Scientist: How does a small helical protein grip a surface where greasy side chains lie among hydroxyls, amides and charges? It has to bury the first kind without stranding the rest. The target is a bacterial HD domain-containing protein, and the binder has 74 residues.

Target sequence: MVATRQSHQHDKAGDFFSRVESLDLSQEKISLLNKAQQLCQTCNNSERQNTAIEMVEILVELNLDADSLATAYLTPYYLNDLVSIDAVEEHLGNHVAVLLTGVSQMA

Starting binder: MDRELVESFRKIAEFIIKAADRVADADIDPEELYDYLSSEIDEDLKESFEFFPVIFRNIVRNLLEELRRRRRRR

Predicted starting complex, target first:
């Protein structure tokens, strides 16, 4: 087995991909979640990524759309100023950016 | 801190599911349901619920539409 072992610290990327795969999601949802993960990949904080995945797992039980799942993933990063709303709009679209903006406005 | 976010979010989601299931046959629109939930939710969850107003309004709308689709009759 060879491979493209792109992650030398298999614990982070493996957790995301294996946990998302176990949710049995449509390709649209998987594709958007992958974009959200890539946007936050430089943060390299396993606790925050675990939180982000748990937020997604909660919303999967509600059978919600891809934009809501991506917003759930991005919430712990956005609240900690680790991702900008401009980057979110550029890579994930305006609807995700609007959902995230609503997350911060009541603070 | 992040753990508190997840726990509040899960409790709010469970609360929304129970309320939506009770009113799926009623003629209530998603904004009326959201306002009702905001008035009925436990005080300790209310700040979190209102902190995420756009996503929870979206959740309420999608869930109510899905439950009504499943209960369609006649």
């Amino acid at each position: 087995m060879v491979a493209t072992r792109q992650s030398h610290q298999h614990d982070k990327a493996g957790d995301f991909f294996s946990r998302v795969e176990s949710l049995d999601l449509s390709q649209e949802k998987i594709s958007l979640l992958n974009k959200a993960q890539q946007l936050c990949q430089t943060c390299n904080n396993s606790e925050r990524q675990n939180t982000a995945i748990e937020m997604v797992e909660i919303l999967v039980e509600l059978n919600l759309d891809a934009d809501s799942l991506a917003t759930a993933y991005l919430t712990p990063y956005y609240l900690n100023d680790l991702v900008s709303i401009d980057a979110v709009e550029e890579h994930l679209g305006n609807h995700v950016a609007v959902l995230l903006t609503g997350v911060s406005q009541m603070a | 801190m992040d753990r508190e976010l997840v726990e509040s979010f899960r409790k709010i989601a469970e609360f929304i599911i129970k309320a939506a299931d009770r009113v799926a046959d009623a003629d209530i629109d998603p904004e009326e349901l959201y306002d009702y939930l905001s008035s009925e939710i436990d005080e300790d969850l209310k700040e979190s619920f209102e902190f995420f107003p756009v996503i929870f309004r979206n959740i309420v709308r999608n869930l109510l539409e899905e439950l009504r689709r499943r209960r369609r009759r006649r």

Colleague: The binder meets that surface mainly with helices 1 and 4. All the complexes here are computer models, so every outcome is a prediction and none is a measurement. Each design is compared with the current lead, initially the starting binder.

Scientist: What happens with A13F and F51Q?

Colleague: The design ranks level with the start, which stays the lead. In helix 1, binder Ala13 only grazes target Ile58 and Leu62, whereas phenylalanine rests against target Ile58 and Leu59. In helix 3, Phe51 lies on target Leu79, Val103 and Met106, while glutamine just brushes Leu79. A gain and a loss may be cancelling.

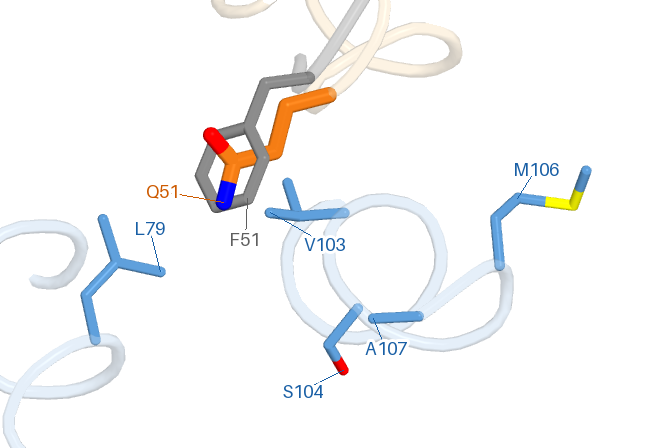
F51Q near target Leu79, Val103 and Met106, with the old side chain in gray, the new in orange and target residues in blue. Throughout, dashed lines are the polar contacts of just the one model drawn; some don't hold up in repeat predictions, and the text doesn't count them.

Scientist: And F52W, I55S and N58S together?

Colleague: That scores below the lead, with no reliable placement of the binder. Originally, its loop residue Phe52 touches target Val103, while in helix 4 Ile55 meets target Thr71 and Asn58 hydrogen-bonds to target Ser68. The serines may be too short and the tryptophan too bulky, but their effects cannot be separated.

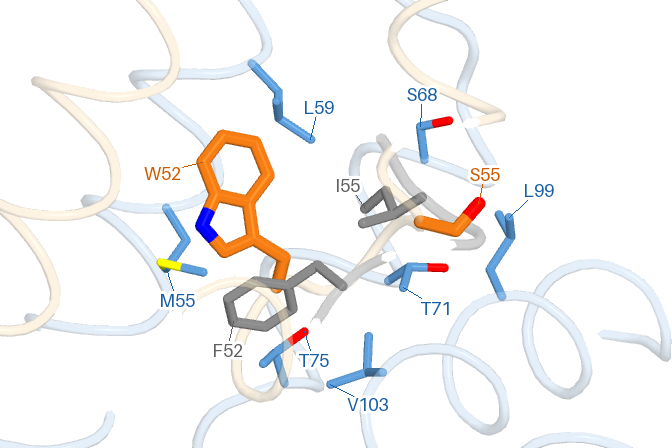
F52W and I55S laid onto the earlier pose, near target Ser68, Thr71 and Val103.

Scientist: How about F9Y with R70Q?

Colleague: The ranking hardly moves, so neither is kept. Binder Phe9, in helix 1, sits against target Met55 and Leu59, and tyrosine retains Met55. Gln70 gives up the arginine's faint touch on target Asn63, while binder Val54 picks up target Val98. The added hydroxyl seems tolerable here.

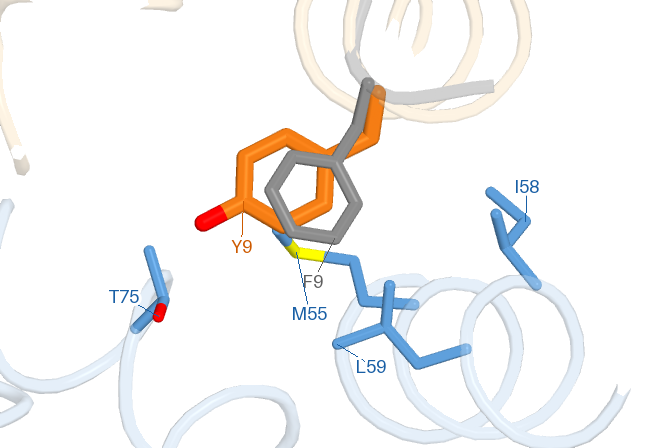
F9Y beside target Met55, Ile58 and Leu59.

Scientist: What do R3H and F9D do?

Colleague: They rank far lower, and the complex has no dependable arrangement. Binder Arg3 has no stable contact to lose, so suspicion falls on removing Phe9 from target Met55 and Leu59.

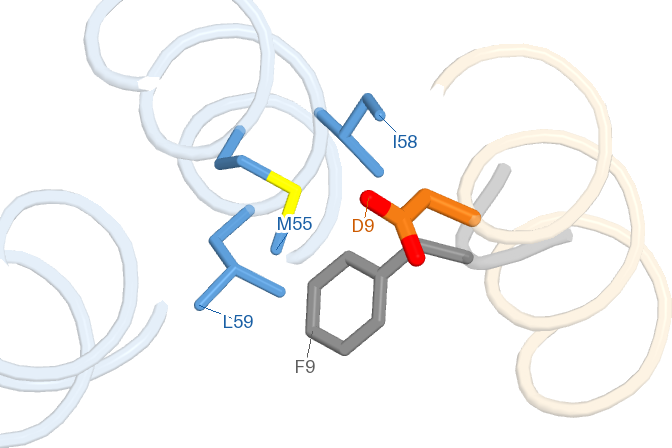
F9D laid onto the earlier pose, beside target Met55, Ile58 and Leu59.

Scientist: And F9D alone?

Colleague: It too scores far below the lead, again without a trustworthy pose, so this replacement is enough. Aspartate removes the ring and offers a charge to a nonpolar patch, probably paying to shed water with nothing in return.

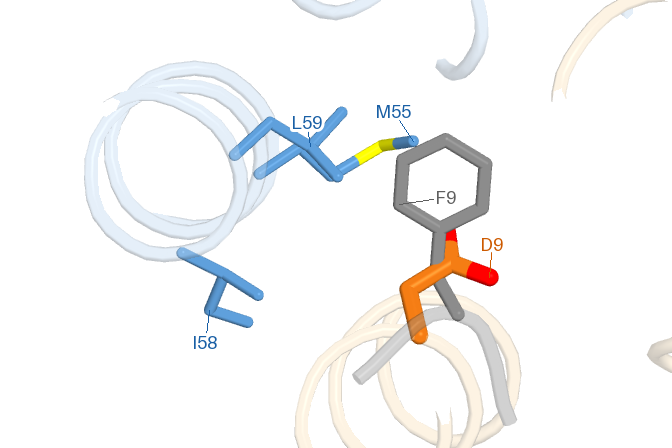
F9D with target Met55, Ile58 and Leu59.

Scientist: What about N62Q and E66N in helix 4?

Colleague: This design ranks higher and becomes the current lead. Binder Asn62 simply leans on target Leu64. The longer glutamine keeps that contact and hydrogen-bonds to target Ser68 and to both the side chain and backbone of Asp65. Binder Glu66 only skims target Asn63, but asparagine bonds to the backbone of target Leu62 and Asn63. Amides both donate and accept hydrogen bonds, which plausibly suits this helix end and loop, though the pair shares the credit.

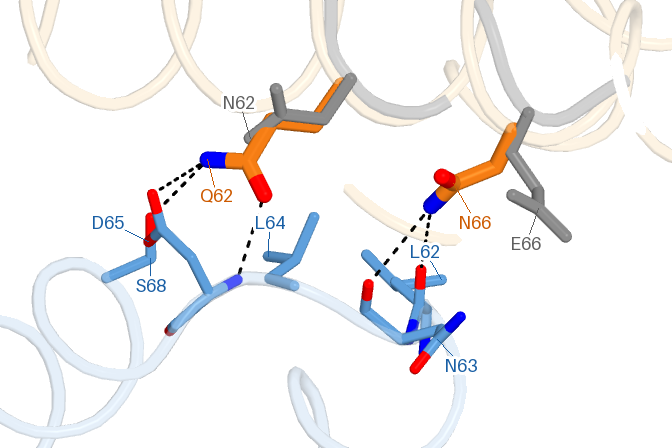
N62Q and E66N beside target Leu62, Asn63, Leu64, Asp65 and Ser68.

Scientist: Does D2E change anything?

Colleague: It scores about even and is not adopted. At the start of binder helix 1, either acid forms a salt bridge with target Arg48 and touches Thr51. Glutamate also lies along Arg48 and hydrogen-bonds to target Asn80, but such bonds compete with water and may add little.

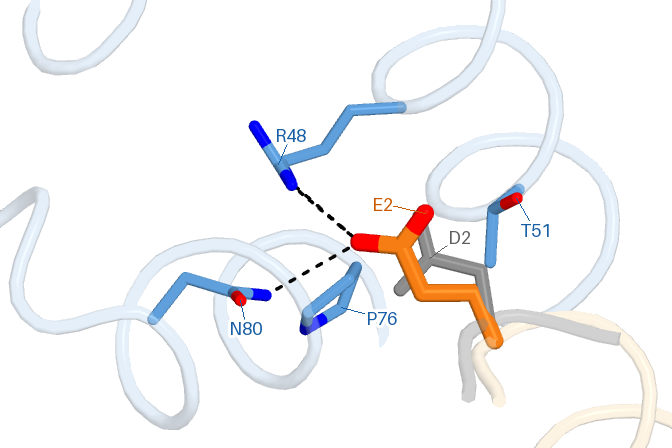
D2E near target Arg48, Thr51 and Asn80.

Scientist: Suppose F9Y comes with N66M?

Colleague: The design ranks alongside the lead, which stands. Binder Tyr9 holds target Met55 and Leu59, and Val54 again reaches target Val98. Met66 trades the asparagine's backbone hydrogen bonds for packing against target Asn63. Those bonds therefore look dispensable, at least in this combination.

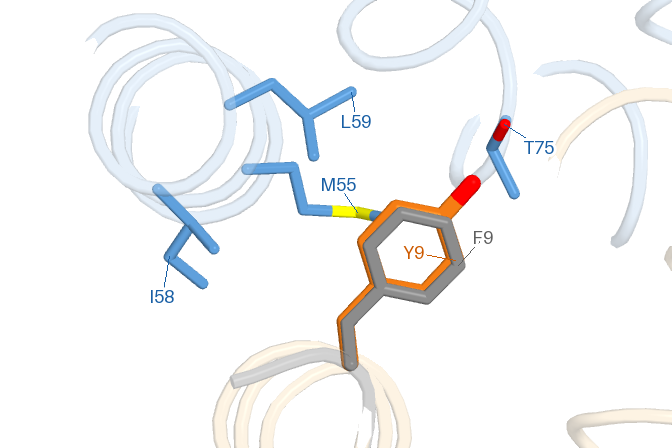
F9Y among target Met55, Ile58, Leu59 and Thr75.

Scientist: How does Q62H fare?

Colleague: It ranks lower, so glutamine stays. Histidine still touches target Leu64 and Asp65 and hydrogen-bonds to Asp65, but the bonds to that residue's backbone and to Ser68 disappear. A rigid ring probably cannot satisfy the partners that a flexible amide reaches.

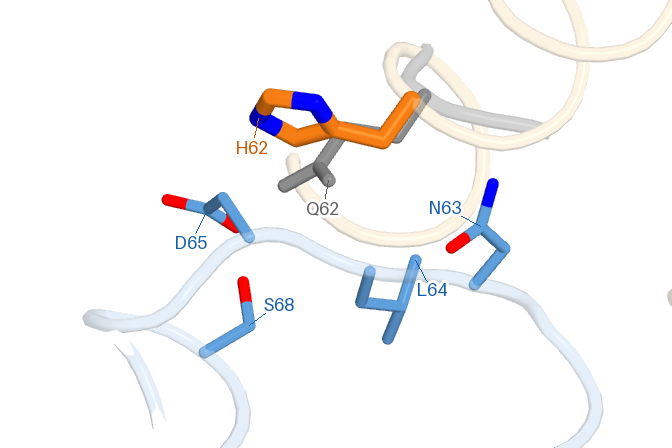
Q62H near target Leu64, Asp65 and Ser68.

Scientist: What comes of I55F?

Colleague: It scores above the lead and takes its place. Isoleucine at this helix 4 position rests on target Thr71, whereas phenylalanine reaches target Leu59, Ser68, Thr71, Ala72 and Leu99. Elsewhere, binder Phe9 gains target Thr75 and Val54 gains Val98. The broad ring appears to fill a hollow that isoleucine leaves partly empty.

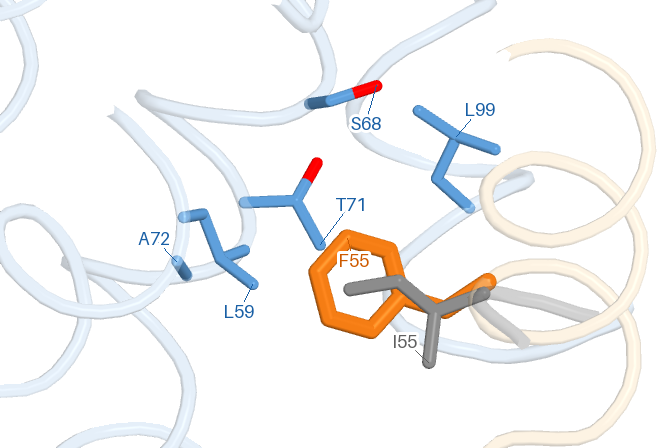
I55F among target Leu59, Ser68, Thr71, Ala72 and Leu99.

Scientist: And L63V, farther along that helix?

Colleague: That ranks higher and is carried forward. Both side chains sit against target Leu62, while target Thr75 exchanges its contact with binder Phe9 for one with Phe55. The smaller valine may let the helix settle differently, but the contacts offer no clear explanation.

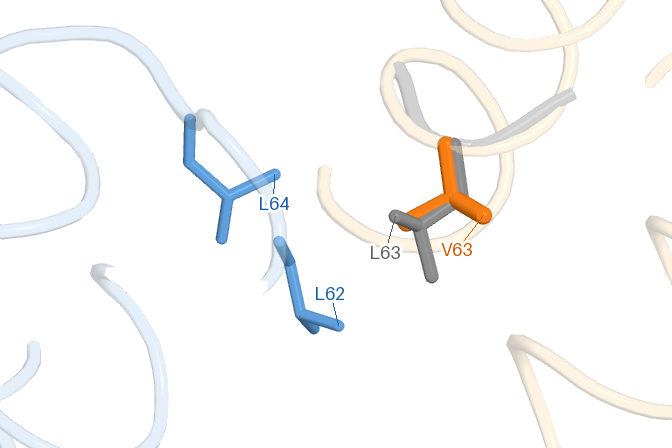
L63V beside target Leu62 and Leu64.

Scientist: What about S8R, F51M and N58E?

Colleague: Together they score on a par with the lead, so it is unchanged. Binder position 8 makes no lasting contact either way. Phe51 now lies on target Tyr78 and Leu79, and methionine keeps only Leu79. Glu58 retains the asparagine's contact with target Leu99, but loses its hydrogen bond to Ser68 and brings a negative charge near Asp65. Binder Phe55 also lets go of target Thr75.

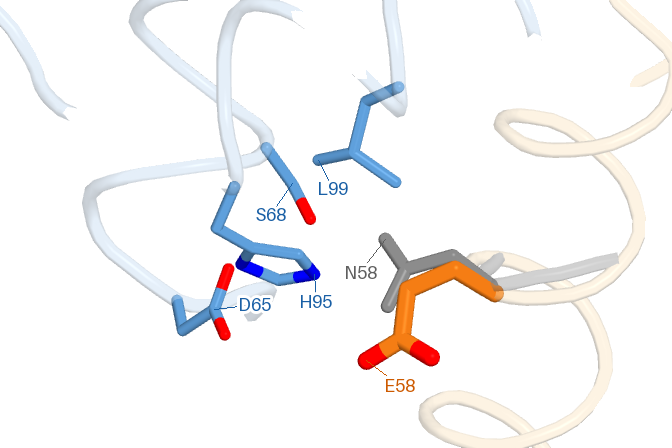
N58E near target Asp65, Ser68 and Leu99.

Scientist: And F51M and N58E with M1S instead?

Colleague: This design scores above the lead, and all three replacements are kept. Met51 and Glu58 behave as just described, including the like charge near target Asp65, and binder Phe55 again loses Thr75. Neither methionine nor serine at the binder's first position engages the target steadily. The contacts leave the gain unexplained, so it is no argument for putting acids together.

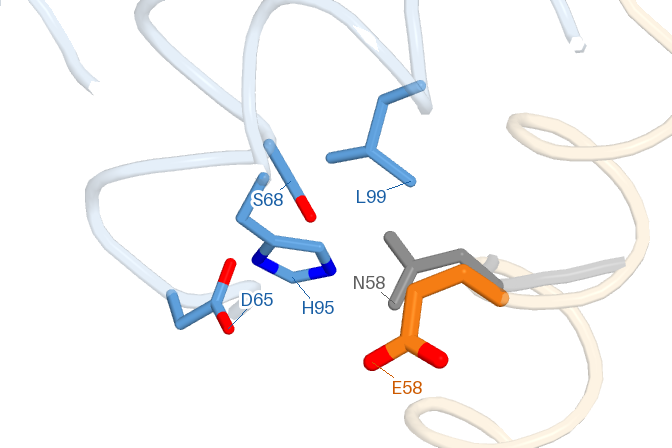
N58E with target Asp65, Ser68, His95 and Leu99.

Scientist: Do I17K and K46R make a difference?

Colleague: The rank is essentially unchanged, and both are left behind. In binder helix 1, Lys17 leans on target Leu62 as isoleucine does, presumably using its hydrocarbon stem. Position 46 in helix 3 has no persistent target contact with either basic residue.

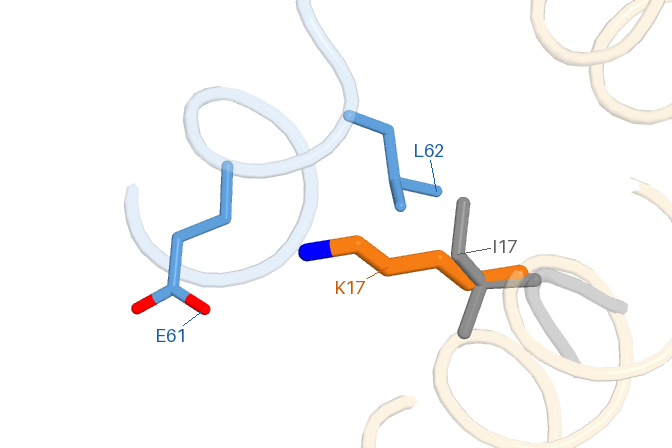
I17K beside target Glu61 and Leu62.

Scientist: How about L5F with E58Y?

Colleague: They roughly tie with the lead, which remains. In helix 1, binder Leu5 touches target Met55, Thr75, Pro76 and Leu79, while phenylalanine keeps just Met55 and Leu79. Tyr58 removes the like charge, hydrogen-bonds to target Asp65 and lies against Asp65, His95 and Leu99. Binder Phe9 gains target Ile58 and Leu59, and Asp2 bonds to target Asn80, but Gln62 loses a bond to Asp65. The gains and losses may balance.

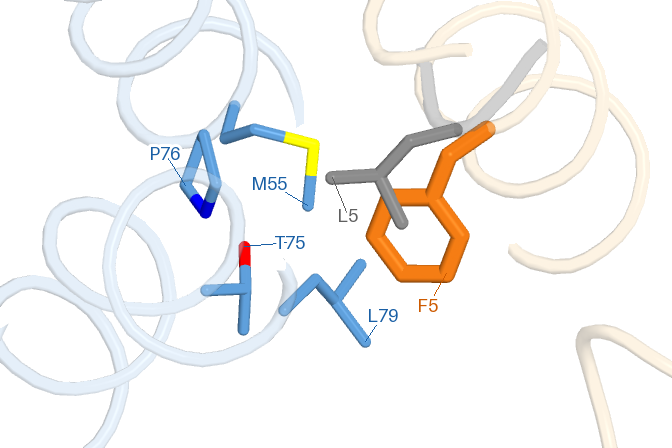
L5F near target Met55, Thr75, Pro76 and Leu79.

Scientist: What happens with F52K and F55K?

Colleague: The design ranks far lower, and no convincing complex emerges. In the lead, binder Phe52 covers target Thr75, Tyr78, Leu79 and Leu100, and Phe55 occupies the hollow between target Leu59 and Leu99. Lysines would put charges into largely nonpolar surroundings, a likely cause, although either could dominate.

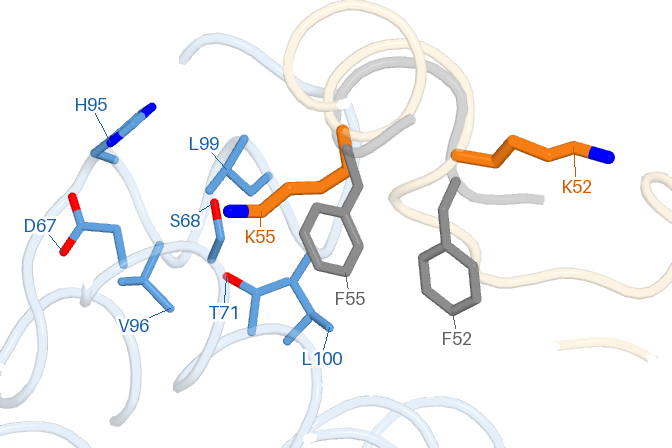
F52K and F55K laid onto the earlier pose, near target Ser68, Thr71, Leu99 and Leu100.

Scientist: And M51R with I59L?

Colleague: That scores about the same, leaving the lead in place. Binder Arg51 keeps the contact with target Leu79, so this position seems to accept varied chemistry. In helix 4, binder Ile59 touches target Leu59 and Leu64, and leucine retains only Leu64. Binder Phe9 regains target Thr75, perhaps compensating.

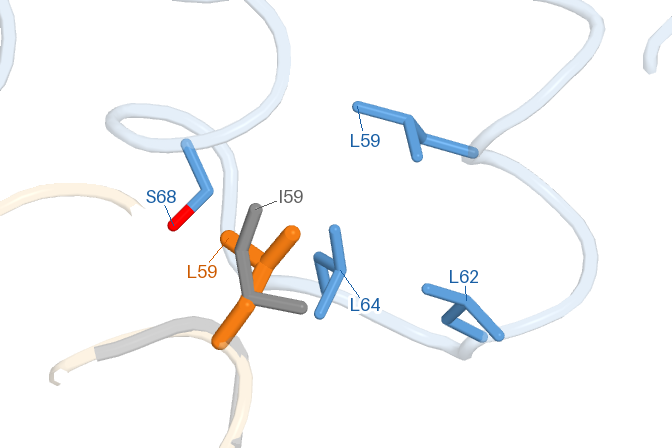
I59L beside target Leu59, Leu62 and Leu64.

Scientist: What is the outcome of R10I and F55N?

Colleague: They score far below the lead, and the binder docks differently. Its Asn55 makes no steady contact. In helix 1, Arg10 had rested on target Ile58, but Ile10 lands on target Leu59, Thr71, Ala72, Thr75 and Val103, overlapping the old Phe55 site. A small polar residue may fail to anchor that hollow, leaving a new greasy one to claim it, though neither replacement is isolated.

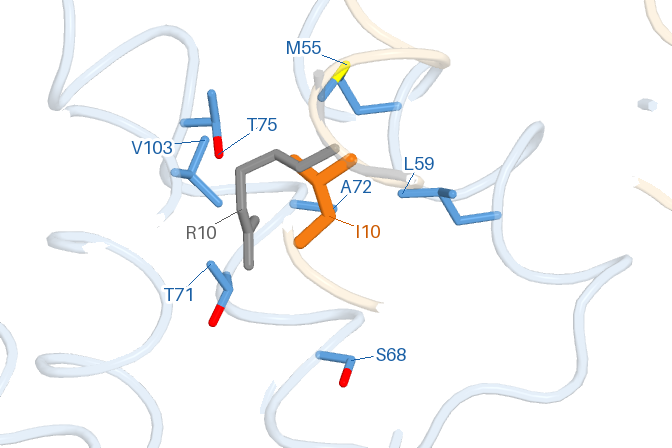
R10I with the old binder laid onto the new pose, near target Leu59, Thr71, Ala72, Thr75 and Val103.

Scientist: How do F9Y and A13Y do together?

Colleague: They rank lower and are dropped. Binder Tyr9 keeps target Met55, and Tyr13 presses on target Ile58 and Leu62, which alanine hardly reaches. However, binder Leu5 loses target Thr75, and Phe55 loses target Leu59. Earlier designs tolerate Tyr9 or Phe13, so the trouble may be crowding between neighbouring rings or the hydroxyl at position 13.

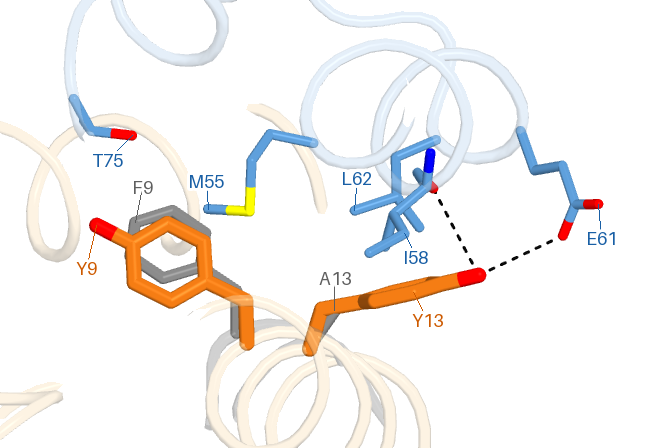
A13Y and F9Y near target Met55, Ile58 and Leu62.

Scientist: Which design comes out best overall?

Colleague: The one carrying M1S, F51M, I55F, N58E, N62Q, L63V and E66N. It ranks far higher than the start, and its interface is predicted with confidence.

Final binder: SDRELVESFRKIAEFIIKAADRVADADIDPEELYDYLSSEIDEDLKESFEMFPVFFREIVRQVLENLRRRRRRR

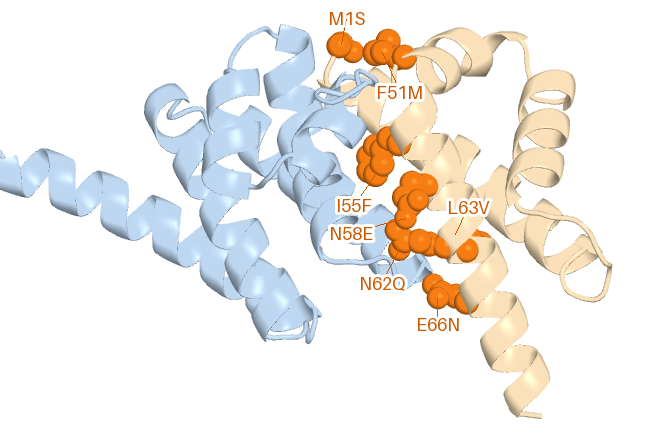
The whole final complex, with the target pale blue, the binder pale orange and side chains that differ from the start as orange spheres.

Scientist: So what does this target want from a binder?

Colleague: The predictions favor a nonpolar centre with well-placed polar edges. Binder position 55 does best with phenylalanine, filling the hollow lined by target Leu59, Thr71, Ala72 and Leu99. Position 9 suits phenylalanine or tyrosine against target Met55. Leu5 and Phe52 cover the patch around target Thr75 and Leu79, while Val54, Ile59 and Val63 extend the nonpolar contact.

At the edges, the models favor glutamine at binder position 62, bonding to target Asp65 and Ser68. Either acid at position 2 pairs with target Arg48, and positions 17, 51, 58 and 66 appear more forgiving.

The predictions argue against aspartate at binder position 9, histidine at 62, and tyrosines at both 9 and 13. They also disfavor designs with lysines at 52 and 55, or a small polar residue at 55, although those replacements only appear in combinations.